Reshaping a minibinder for a DUF1318 protein

The starting design is a 68-residue minibinder that rests its third and fourth helices and its tail against a largely helical patch of a DUF1318 domain-containing protein from Gammaproteobacteria.

Target sequence: MSTRSLGFALLFGLLALMGGRETLAADLSLSSAKTQGLVGEQYDGYLGRVAGGADVQRLIANVNAKRRAQYQRIAQANNISLAAVEARAGQKTIEKTAPGHLIKLQGQGWRKK

Starting design: DEEEFEEEIIRIIRSGNEEDFTRVKELLIERYKEDPNESAIDILLDIAQRVGEDDRPAVIDLILEFID

The two are predicted to dock like this:
Amino acid sequence: MSTRSLGFALLFGLLALMGGRETLAADLSLSSAKTQGLVGEQYDGYLGRVAGGADVQRLIANVNAKRRAQYQRIAQANNISLAAVEARAGQKTIEKTAPGHLIKLQGQGWRKK
Amino acid sequence: DEEEFEEEIIRIIRSGNEEDFTRVKELLIERYKEDPNESAIDILLDIAQRVGEDDRPAVIDLILEFID
Repeated sequence: MSTRSLGFALLFGLLALMGGRETLAADLSLSSAKTQGLVGEQYDGYLGRVAGGADVQRLIANVNAKRRAQYQRIAQANNISLAAVEARAGQKTIEKTAPGHLIKLQGQGWRKK
Repeated sequence: DEEEFEEEIIRIIRSGNEEDFTRVKELLIERYKEDPNESAIDILLDIAQRVGEDDRPAVIDLILEFID
């Protein structure tokens, strides 16, 4: 909601101005995938696929692997379970999700925030 | 310098003001422009070990703000 998304948008926009074709080759960002309705945030702290093919699945795999590693760092450093970190992360991430982007609450299908 | 910056962050967290979450996020982002999310997570993990158990949940919540 605050300033974190601004840095991503500026970097993405700058790359588009600089290169054109290289920008397209590297262009499925998390922000773009959310805006296009291809991915959404889940209650368990991880991205899920709403639509799209192999490129979307690769984005999700890459983001979720990084998230899991960071959740594990938090859990280990603070002597709490990974599952507790994941659940708290899911709560916070869904709370921060922009209106119109997709979320998945426990036991439910995809819906707009 | 780095030590003074960390002490400033700890001081803000210890004040217990919930509105200071936004202030801490802005300070971290401004300080670590090159790779702010990873740098913020690294420093906040160190801070989590220094603040004792009463303040640690607030620090964990801050770390989670930087994970994307």

All structures and outcomes here are computed rather than measured, so real binding may differ.

The binder's L45, I60, I63 and L64 gather around target I74, while its I41 and I67 lie against target Q70. Around them, binder acids form salt bridges with the target: D42 with R73, D61 with R88, and E65 with K92 and K96. Each mutant is made from the running best, initially this design, and its changes carry forward only if it takes over that role.

1. What do D42Y, I63M, E65Q and I67E do together? Predicted binding is greatly reduced, and the binder cannot be placed reliably. The changes remove acids that pair with target R73, K92 and K96, and put a charge where I67 touches target R67, Q70 and Y71. Either could hurt, as could reshaping the contact between position 63 and target I74.

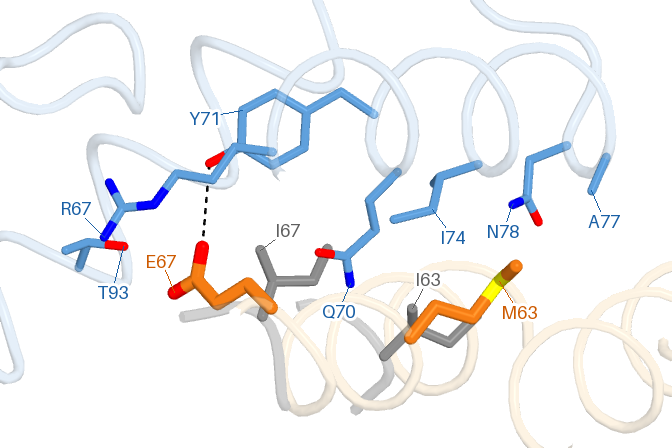
I67E and I63M near target R67, Q70, Y71 and I74, with old side chains gray, new ones orange and target residues blue. Here and below, any dashes link polar atoms that lie close in one sampled model; the description keeps to bonds found in a majority of the models.

2. How does the binder fare with L45A, I60A, D61M and L64R? Predicted affinity is far lower, with no dependable binding arrangement. The original L45, I60 and L64 all touch target I74, so the alanines probably strip away its hydrophobic cover. Arginine also brings positive charge toward target R88 and K92 just as the neighboring binder acid disappears.

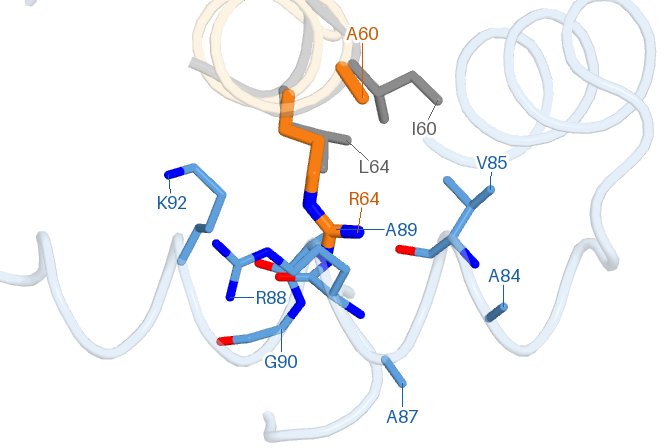
L64R and I60A, overlaid on the earlier pose, near target V85, R88, A89 and K92.

3. What about R56S with L64D? Predicted binding is much weaker, and the binder's position becomes uncertain. An acid might seem suited to target R88 and K92, but L64 nestles among these and target Y71, I74 and A89. Aspartate is probably too short and too costly to bury there, though replacing R56 beside target N78 may contribute.

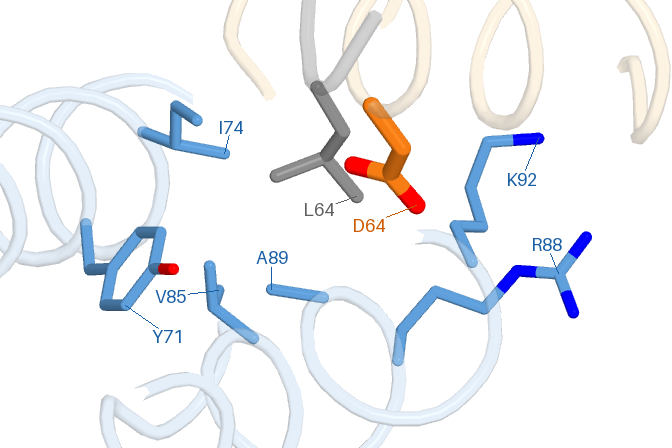
L64D on the earlier pose, among target Y71, I74, R88, A89 and K92.

4. What happens with L64E and I67E? The pair is expected to hurt badly, leaving no trustworthy pose. Both original side chains lie against target Y71. Although the target has positive charges nearby, these positions appear to need nonpolar bulk more than an opposite charge.

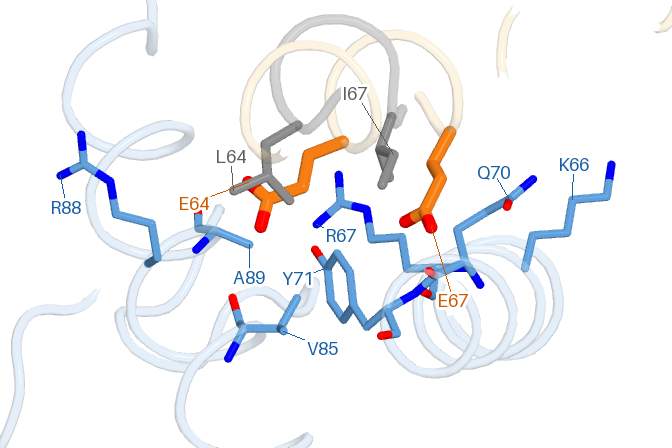
L64E and I67E on the earlier pose, beside target R67, Q70, Y71 and R88.

5. How do R56V and I60M compare with the running best? Predicted affinity decreases. Valine keeps the contact with target N78, while methionine stays on target I74 but trades N78 for I80 and R88. Elsewhere, binder Q49 loses its hydrogen bond to the backbone of target A77, and E65 its salt bridge to target K92, suggesting that the binder sits a little differently.

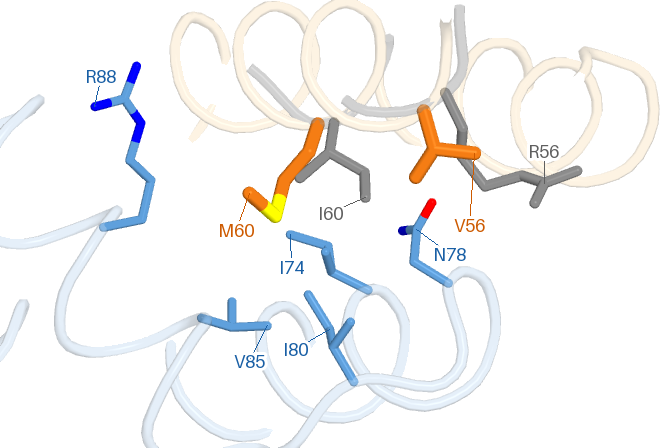
I60M and R56V with target I74, N78, I80 and R88.

6. What follows from E26Q, R56A, E65D and F66Y? Predicted binding is weaker. Alanine only grazes target N78, where arginine made fuller contact. Aspartate keeps the salt bridges to target K92 and K96, but loses glutamate's close fit against K92 and the backbone hydrogen bond to K96. These shortenings may explain the result, since binder positions 26 and 66 make no lasting target contact before or after.

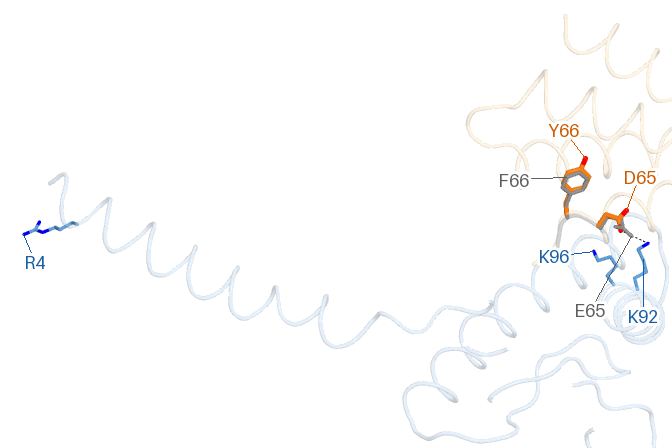
E65D and F66Y with target R4, K92 and K96.

7. Where do E38Q, Q49E and D61Y leave the design? Predicted affinity decreases sharply. Tyrosine lies against target R88 and K92 and hydrogen-bonds to target E95, but cannot keep aspartate's salt bridge to R88. Position 49 loses its bond to target A77, and position 38 stays peripheral. Binder I60 and L64 also slip off target I74 and Y71, respectively, so the damage may extend into the hydrophobic center.

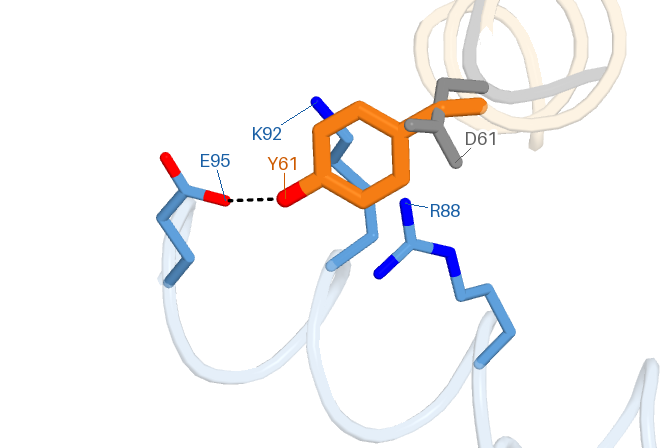
D61Y beside target R88, K92 and E95.

8. What is the effect of D42F, D61S and E65Q? Predicted binding is strongly reduced. Their salt bridges to target R73, R88, K92 and K96 vanish, and binder I60 and L64 again lose target I74 and Y71. A new backbone hydrogen bond from binder I67 to target K96 seems poor compensation. The acids may help hold the hydrophobic residues in register.

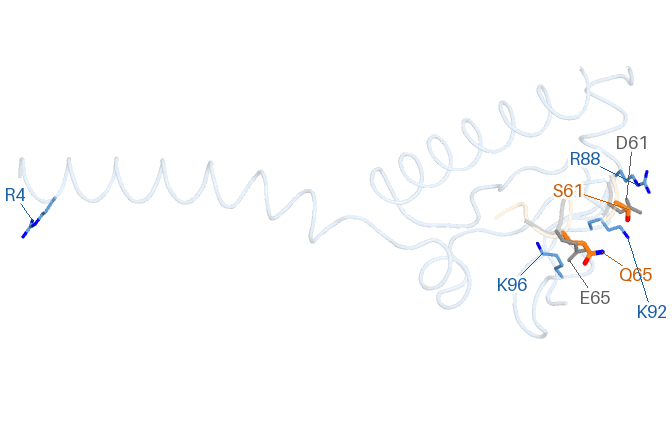
E65Q and D61S near target R88, K92 and K96.

9. How does a mutant with Q49Y, D61N and L64E perform? Predicted affinity is much lower, and no reliable complex emerges. As in mutants 2, 3 and 4, a charge replaces the leucine beside target Y71 and I74. That is a plausible cause, but the side chains that bond to target A77 and R88 change too.

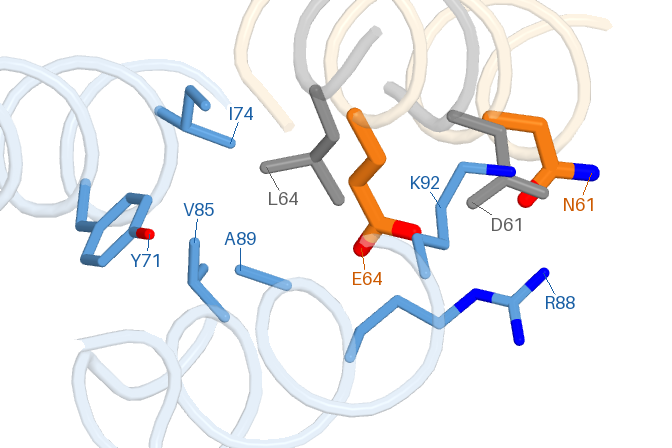
L64E and D61N on the earlier pose, near target Y71, I74, R88 and K92.

10. What comes of I9L with I67V? Predicted binding is improved, and this mutant becomes the running best. Valine preserves isoleucine's contacts with target R67, Q70 and Y71 using a smaller nonpolar side chain. Position 9, in the binder's first helix, has no regular target contact either way. The contacts do not explain the gain or reveal which change supplies it.

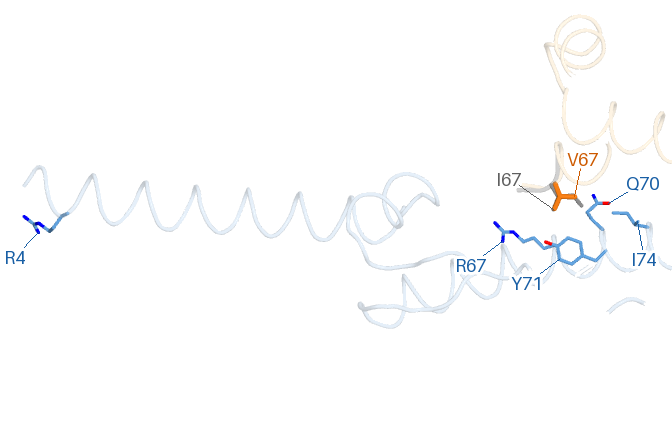
I67V beside target R67, Q70, Y71 and I74.

11. What if R56H, E65G and D68P are added? Predicted binding is far weaker. Histidine still meets target N78, and proline keeps the backbone hydrogen bond to target R67 while adding contact with target K66. Glycine is the likelier problem: it gives up the salt bridges to target K92 and K96 and tends to destabilize helices. Binder L64 also loses touch with K92.

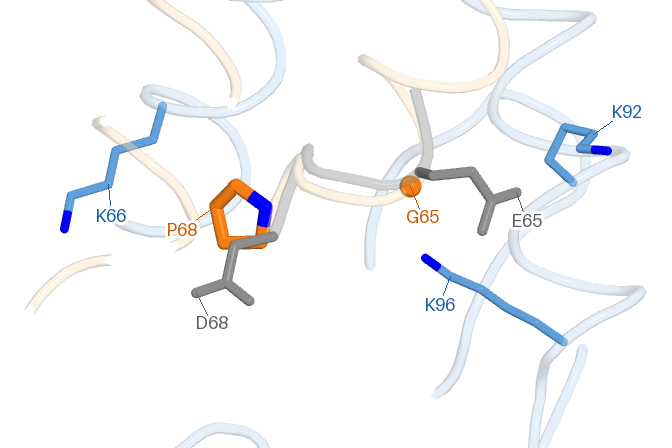
D68P and E65G with target K66, K92 and K96.

12. How do I41L, R56H and I63S play out? Predicted affinity increases, and all three carry forward. Leucine keeps target Q70 and also reaches I74, histidine adds a hydrogen bond to target N78, and serine still touches target I74. Binder L45 and A48 now meet target A77, and I60 reaches target I80. A snugger overall fit may be responsible, though no change is tested alone.

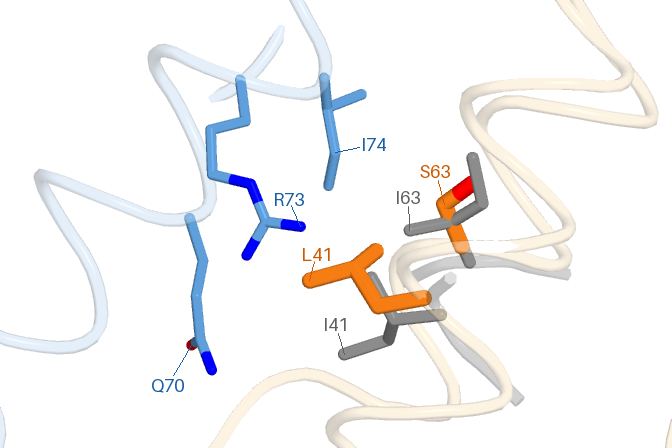
I41L and I63S with target Q70, R73 and I74.

13. What do E38W, D42M, D61E and E65S bring? Predicted affinity is lower. The longer acid at 61 pairs with target K92 as well as R88. However, positions 38 and 42 surrender their salt bridges to target R73, and serine at 65 only brushes its former target partners K92 and K96. Those losses probably outweigh the gain.

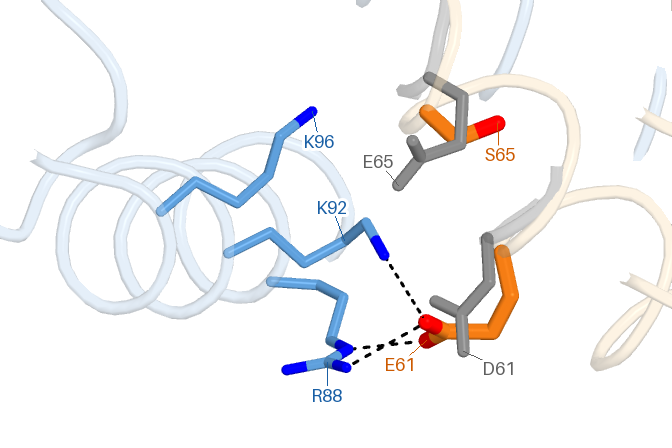
D61E and E65S near target R88, K92 and K96.

14. What happens with N17D, I47V, D55H and D68S? Predicted binding is stronger, making this the running best. Like the aspartate it replaces, S68 touches target K66 and makes backbone hydrogen bonds to target R67 and Q70. The other changed positions have no persistent target contact. Binder H56 shifts its hydrogen bond to the backbone of target N78, but the contacts offer no clear reason for the gain.

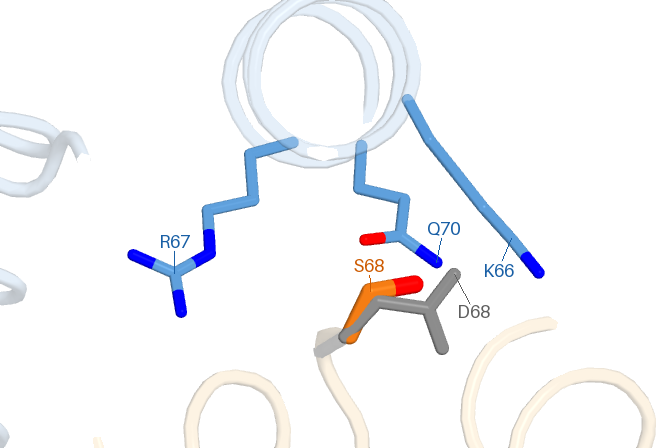
D68S beside target K66, R67 and Q70.

15. How does the design respond to Q49L, S63F, E65W and V67I? The set is expected to hurt greatly, and the binder has no convincing placement. Leucine cannot make glutamine's hydrogen bond to target A77, tryptophan cannot form salt bridges to target K92 and K96, and phenylalanine may crowd target I74. V67I restores a residue that the starting interface accommodates, making it a less likely cause.

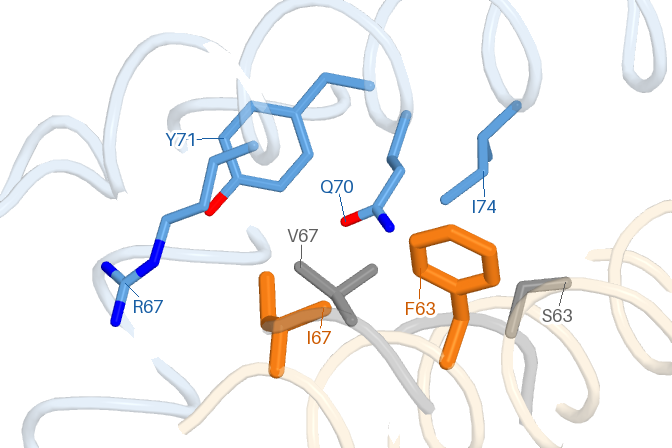
V67I and S63F near target R67, Q70, Y71 and I74.

16. What results from E38I, L64M and F66L? Predicted affinity decreases steeply, and the pose is too uncertain to read. Isoleucine cannot reproduce E38's hydrogen bond to target Q70 or salt bridge to target R73. Methionine, though nonpolar, may fit less well than leucine among target Y71, I74 and A89. Binder F66 only skims target Q70, but replacing it could affect the binder's own fold.

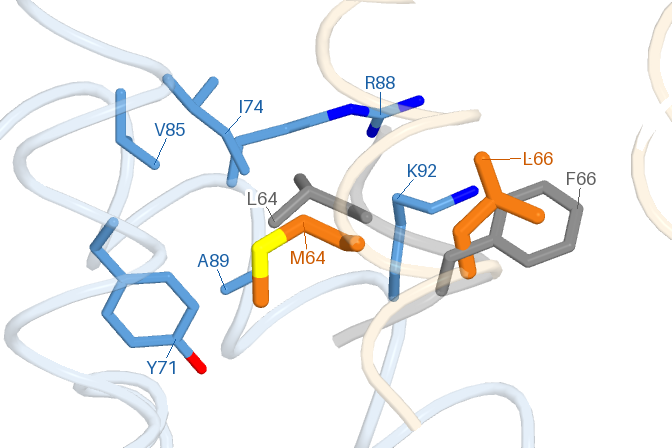
L64M and F66L on the earlier pose, near target Y71, I74, R88 and A89.

The best design overall is mutant 14, with much stronger predicted binding than the start and a confidently modelled interface. It carries I9L, N17D, I41L, I47V, D55H, R56H, I63S, I67V and D68S.

Final design: DEEEFEEELIRIIRSGDEEDFTRVKELLIERYKEDPNESALDILLDVAQRVGEDHHPAVIDLSLEFVS

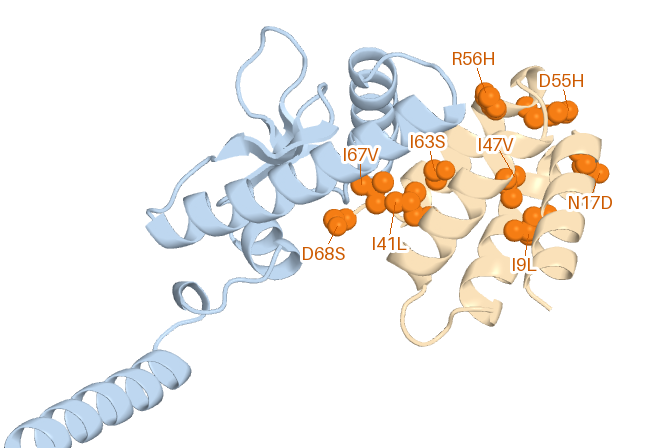
The final complex, with the target pale blue, the binder pale orange and side chains that differ from the start as orange spheres.

Against this target, the predictions favor a nonpolar center with an acidic rim. Binder L41, L45, I60 and L64 surround target I74, A48 meets target A77, and V67 covers target Q70 and Y71. Leucine looks especially valuable at 64, since every mutant replacing it fares far worse, although each also carries other changes.

At the rim, they favor acids at binder positions 38 and 42 for target R73, at 61 for target R88, and at 65, preferably glutamate, for target K92 and K96. Hydrogen-bonding side chains, glutamine at 49 and histidine at 56, suit the backbone of target A77 and N78, while serine is accommodated at 63 and 68. The predictions argue against charges at 64 or 67, trimming 45 and 60 to alanine, added bulk at 63, and trading the rim's acids for neutral residues.